# Mutating a minibinder against an HTH hxlR-type protein

The target is an HTH hxlR-type domain-containing protein from Bacillales.

Target sequence: MDLTKVGGANMIEQRECEMTQTIQLLSKRWTLFLLEQLQTGPQRFSKIGCQLSISGRLLSERLKELEAAGLVERMIYPETPVRIEYALTEKGRAFKPVLDEIRKWAEQWAKPEMERCREELKLHDCGQSGPDEA

Starting binder sequence: SRRERFLREIEEEFERGLRIAEEYARMSGGGDSEEVVDAALDAVPPQENFPAPIEESEEGEEEADRAFEEFQRRLRREIRRRLRRRRRQ

Co-folded model of the target and the binder:
Amino acid sequence: MDLTKVGGANMIEQRECEMTQTIQLLSKRWTLFLLEQLQTGPQRFSKIGCQLSISGRLLSERLKELEAAGLVERMIYPETPVRIEYALTEKGRAFKPVLDEIRKWAEQWAKPEMERCREELKLHDCGQSGPDEA
Amino acid sequence: SRRERFLREIEEEFERGLRIAEEYARMSGGGDSEEVVDAALDAVPPQENFPAPIEESEEGEEEADRAFEEFQRRLRREIRRRLRRRRRQ
């Protein structure tokens, strides 16, 4: 690219790179699920892994990638014992409107297979809340 | 070999992870209770670069997942062992 000719061309190329890199990040498996799950607040590694049914190896890799991207941070609570949770940063919380638009689109256009979706939504009970006893 | 590199990287991450876990265990009061061990282990996975699967296949992914689970179990056992030794000193 000839950077000496037009500043506008450099800005257009930069915007395309930013969008491409964002799509590449969001397209990695589990990334959108993690961003959505953490919108509800900080959570421990084990809880995230259980609720998403993601292997510990992949969860660790994805959380490191999200930390490096500035979307997630480790929260250290000086309790006895120490409690460590993962939370969205301000940058990560700013992703909420994107998730909201995805939800709006899905409500209008997605025609889910309800039986399959119900099975997937009943993924895992992590033992933190009791099931309905009835 | 690719397997030798895979195993070597796991051992390197184990040594790093153990040091990190011991630091967080000290922050928790330096005891050896299972709650302290659990907290220390929680501190390790996001700071680790666990090696990629040897093969890019479903079987390779499963092997790496099992290796990660064994890595976690080893780390917990060694953390527990070291905390108990310090308590006796």

Every structure and binding outcome here is computed, not measured.

## Helix contacts near the target's Pro81 and Phe45

With Glu35→Ala, the binder's predicted association with the target deteriorates. Glu35, in binder helix 2, rests against the target's Pro81, and the variant cannot be placed reliably on the target. Alanine may be too short to support that contact. The starting design remains the running best.

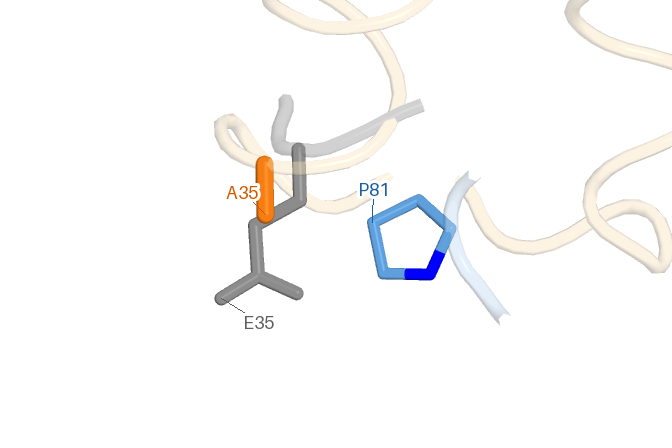
Glu35→Ala beside target Pro81, with the old side chain in gray, the new one in orange and the target in blue. These views use one predicted model apiece and draw its polar contacts as dashes; only those that persist from model to model count as bonds in the text.

The next step pairs Glu35→Ala with Gln72→Glu, and the prediction is a large regression from the running best. Again no dependable binding arrangement emerges. The extra loss points to Gln72→Glu, at least in this pairing, but the contacts do not explain it: Gln72, in binder helix 3, makes no lasting contact with the target.

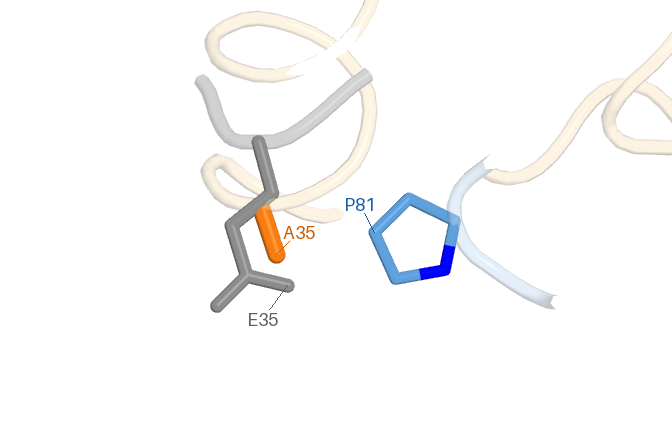
Glu35→Ala beside target Pro81.

Taken together, Asp42→Glu and Pro45→Ala are predicted to give tighter binding than the running best. Both lie in helix 2. Glu42 keeps the salt bridge to target Arg44, now lies against Arg44 and Phe45, and hydrogen-bonds to target Ser46, including its backbone. Ala45 still meets target Phe45 and adds a backbone hydrogen bond to target Ser60. Nearby, binder Pro46 gains contact with Phe45, while binder Ala43 loses its backbone bond to target Arg74. Glutamate's longer reach and the removal of a rigid proline could each help, and both mutations are carried forward.

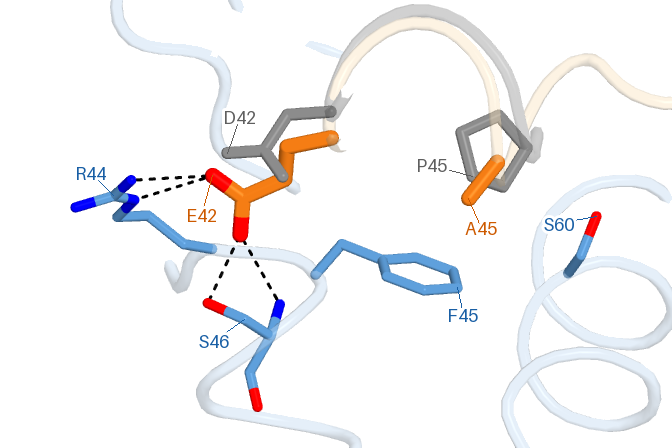
Asp42→Glu and Pro45→Ala among target Arg44, Phe45, Ser46 and Ser60.

## Around the target's Arg57 and Lys64

Once Ala64→Asp is introduced, the modelled interaction weakens sharply. Ala64, in helix 3, sits against target Arg57, and the variant finds no convincing fit. An acid beside arginine sounds attractive, but binder Glu61 and Asp65 already pair with that residue. Another carboxylate probably crowds the site and repels its neighbours.

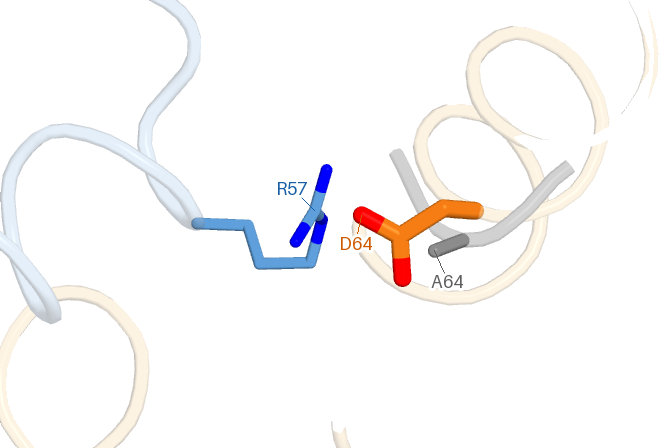
Ala64→Asp near target Arg57, with the variant laid onto the earlier design's pose.

Next, Phe50→Pro versus the running best: the variant is predicted to bind more weakly. Phe50, in a binder loop, lies against target Arg57, whereas proline keeps no stable contact. An aromatic face suits arginine's flat, charged group, so losing the ring is the likely cost.

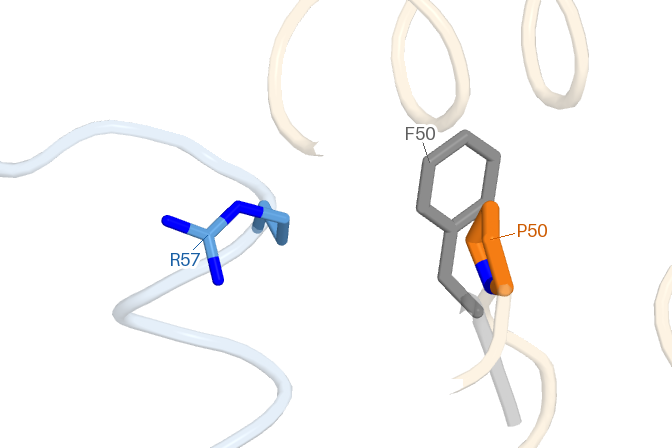
Phe50→Pro beside target Arg57.

With Glu48→Leu, the predicted association improves, and this variant becomes the running best. Both residues hydrogen-bond to target Lys64 through the loop's backbone, an interaction that needs no acidic side chain. That unchanged contact leaves the gain unexplained.

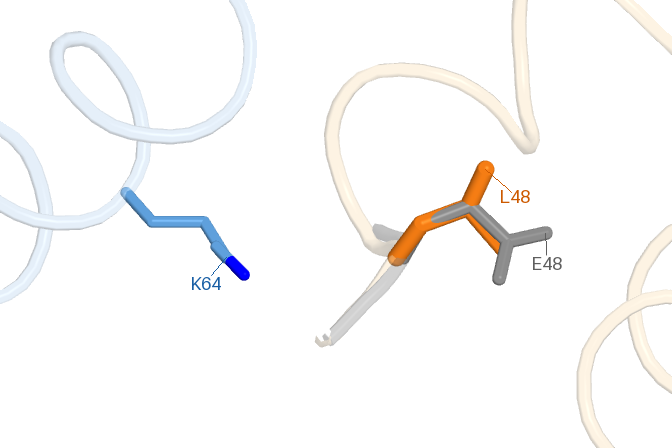
Glu48→Leu beside target Lys64.

## The target's strands and loops, and the binder's periphery

Combining Tyr24→Leu, Val36→Ala, Asn49→His and Glu69→Met gives a large predicted regression. In helix 1, Leu24 loses the tyrosine's contact with target Ile84. In the loop, His49 only grazes target Lys64, where asparagine made a hydrogen bond. Binder position 36 still just brushes target Pro81, and position 69 stays uninvolved. Binder Ser28 also loses its hydrogen bond to the backbone of target Val82, and binder Glu42 its salt bridge to Arg44. No single mutation can be blamed.

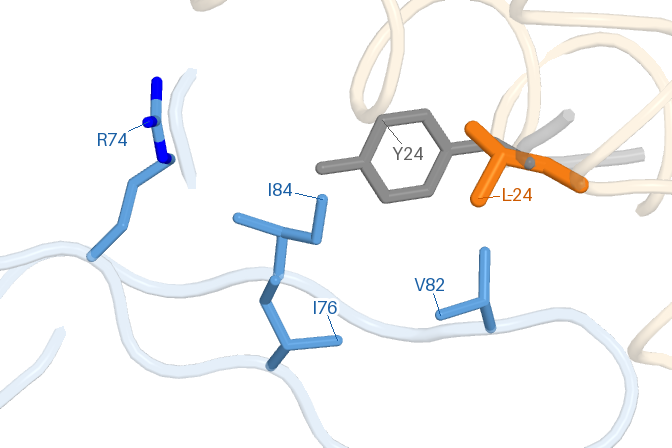
Tyr24→Leu among target Arg74, Ile76, Val82 and Ile84.

The variant with Ala43→Asn and Asp65→Gln is expected to bind far less tightly than the running best. Asn43, in helix 2, keeps the contact with target Ile84 and adds a hydrogen bond to the backbone of Val82, while binder Glu42 settles against target Ser46. Gln65, in helix 3, retains a hydrogen bond to target Ser55 but, being neutral, loses the salt bridge to Arg57. That loss may outweigh the new contacts, although the two mutations are not tested separately.

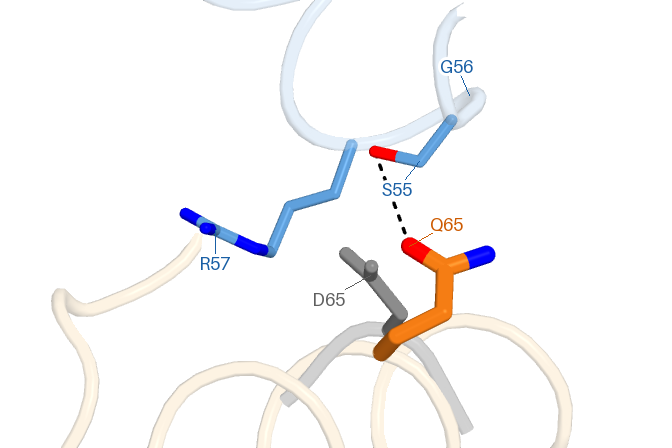
Asp65→Gln near target Ser55, Gly56 and Arg57.

Once Asn49→Asp is introduced, the modelled interaction persists at about the same strength, and the running best is unchanged. The loop's hydrogen bond to target Lys64 becomes a salt bridge. The cost of stripping water from the charges may cancel their attraction.

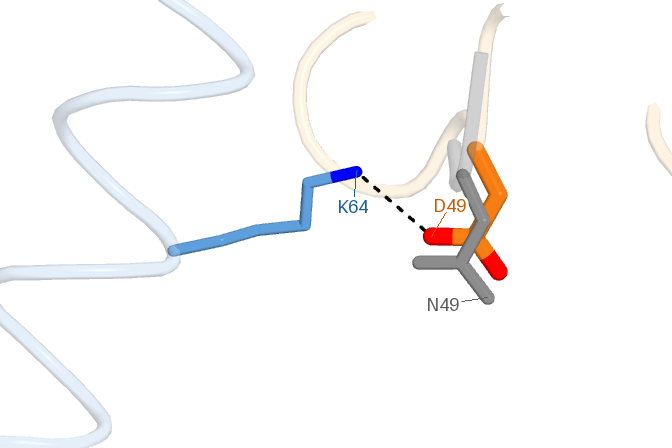
Asn49→Asp beside target Lys64.

Now Ile79→Leu versus the running best: they are predicted to bind about equally, and the mutation is not kept. Neither residue engages the target from this helix 3 position. Elsewhere, binder Ala39 meets target Val82, binder Ala43 regains its backbone bond to Arg74, and binder Glu42 loses a bond to the backbone of Phe45. Contacts can evidently shift with little net effect.

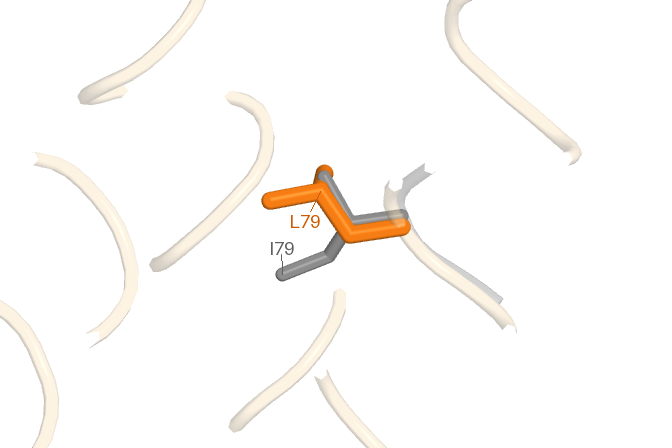
Ile79→Leu, with no target residue close enough to be drawn.

## Across the helical binding face

With Ala43→Tyr, Glu61→Leu, Ala64→Leu and Phe68→Met, the predicted association deteriorates greatly, leaving no trustworthy model of the complex. In the running best, Ala43 touches target Ile84, while the other three surround target Arg57 from helix 3, with Phe68 also covering Gly56. Enlarging two alanines, removing a salt bridge and losing an aromatic ring could all contribute.

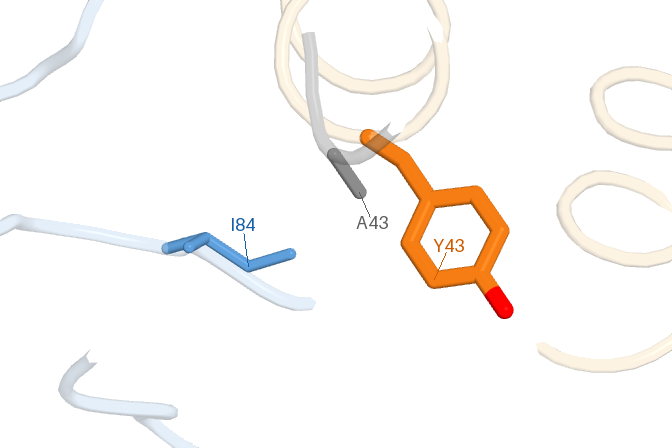
Ala43→Tyr beside target Ile84.

For Met27→Tyr, Glu42→Leu, Asn49→Tyr and Phe68→Gln, the computed result is a steep regression, and the binder's placement becomes uncertain. Leucine cannot reproduce Glu42's polar bonds to target Arg44, Phe45 and Ser46. The step also replaces the asparagine bonded to target Lys64, the ring over Gly56 and Arg57, and a helix 1 methionine that skims Ile76, Glu79 and Val82. Their effects cannot be separated.

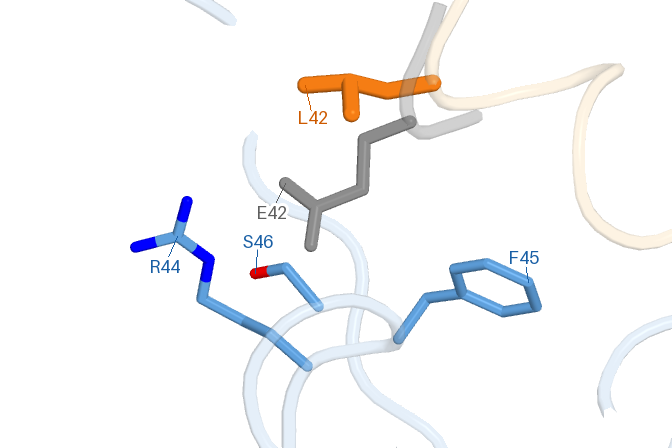
Glu42→Leu near target Arg44, Phe45 and Ser46, with the variant laid onto the earlier design's pose.

Taken together, Tyr24→Leu, Ala43→Ile, Pro46→Trp and Pro53→Tyr are expected to give much looser binding than the running best. The variant has no well-defined position on the target. Beforehand, Tyr24 and Ala43 both meet target Ile84, Pro46 nestles against target Phe45 and Tyr86 with a backbone bond to Ser60, and the loop's Pro53 brushes target Arg57. Bulkier residues may simply not fit.

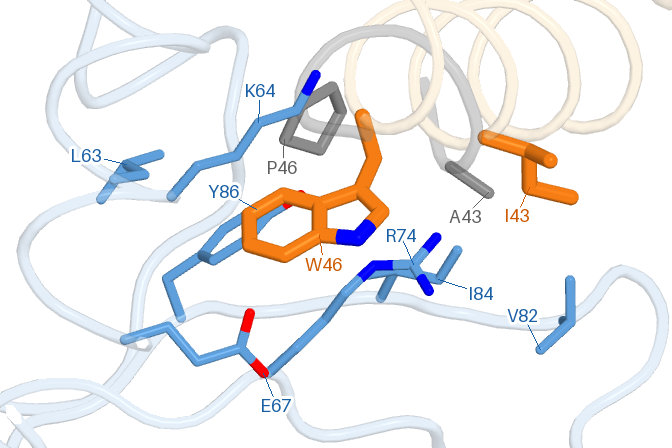
Pro46→Trp and Ala43→Ile among target residues including Arg74, Val82, Ile84 and Tyr86.

Once Leu7→Arg, Gln47→Ser, Ala64→Glu and Asp65→Glu are introduced, the modelled interaction weakens severely, and no reliable complex emerges. In the running best, Leu7 has no regular target partner, Gln47 leans on target Arg74, and Ala64 and Asp65 engage target Arg57. The result echoes Ala64→Asp, making an acid at position 64 a suspect, though the other mutations may matter too.

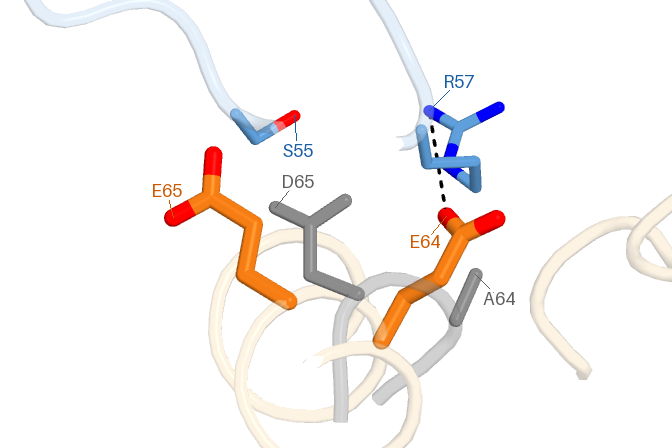
Asp65→Glu and Ala64→Glu near target Ser55 and Arg57.

## Around the target's Arg74

Set against the running best, the variant with Gln47→Leu, Asn49→Asp, Ser57→Thr and Gln72→Leu is predicted to bind more tightly, and all four mutations are carried forward. Leu47, in helix 2, keeps the contact with target Arg74, perhaps suiting the hydrocarbon part of that side chain. Asp49 forms the salt bridge to target Lys64 that made little difference alone. Binder positions 57, in a loop, and 72 remain without settled target contacts. Elsewhere, binder Met27 and Glu42 gain packing against target Val82 and Ser46 respectively, binder Ala43 recovers its backbone bond to Arg74, and binder Glu35 loses its packing on Pro81. The credit belongs to the combination.

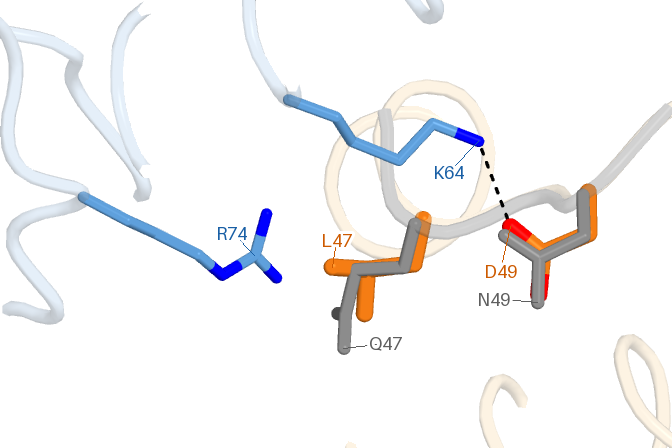
Gln47→Leu and Asn49→Asp near target Lys64 and Arg74.

With Tyr24→Leu alone, the predicted association deteriorates, so tyrosine stays. Tyr24 hydrogen-bonds to target Arg74 and lies across Val82 and Ile84, whereas leucine scarcely reaches Val82. Binder Met27 also loses its packing on Val82, and binder Ala43 and Leu48 lose backbone bonds to target Arg74 and Ser60 respectively. The ring and hydroxyl appear to help seat the surrounding interface.

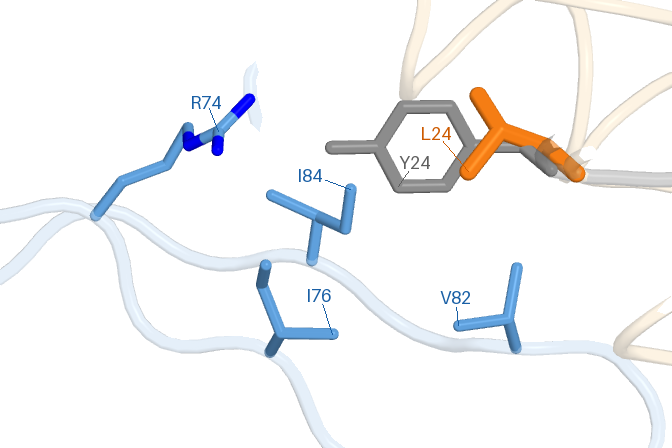
Tyr24→Leu among target Arg74, Ile76, Val82 and Ile84.

## The whole interface

The overall best design carries Asp42→Glu, Pro45→Ala, Gln47→Leu, Glu48→Leu, Asn49→Asp, Ser57→Thr and Gln72→Leu. Its interface is modelled with confidence, and it is predicted to bind far better than the starting design.

Final binder sequence: SRRERFLREIEEEFERGLRIAEEYARMSGGGDSEEVVDAALEAVAPLLDFPAPIEETEEGEEEADRAFEEFLRRLRREIRRRLRRRRRQ

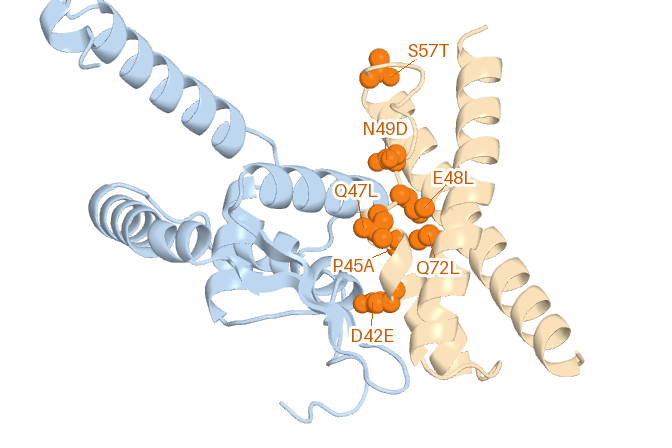
The whole final complex, with the target in pale blue, the binder in pale orange and the side chains that differ from the start as orange spheres.

The predictions favor a binder that surrounds target Arg57 with aromatic rings at positions 50 and 68, acids at 61 and 65, and a small alanine at 64. Single mutations support Phe50 and Ala64, while the others rest on contacts and combined changes. Against target Arg74, Val82 and Ile84, the predictions favor tyrosine at 24 and, less certainly, alanine at 43.

Near target Phe45, Ser46 and Ser60, they favor the binder's Glu42 and Ala45 together, alongside a compact Pro46. Leucine is preferred to glutamate at binder position 48, and Leu47 and Asp49 are favored only as part of a group.

In the binder, they argue against an acid at 64, proline at 50, leucine at 24 and, at least in the starting design, alanine at 35, especially with glutamate at 72. More tentatively, they discourage adding bulk at 43 or 46 and removing the charges at 42, 61 or 65.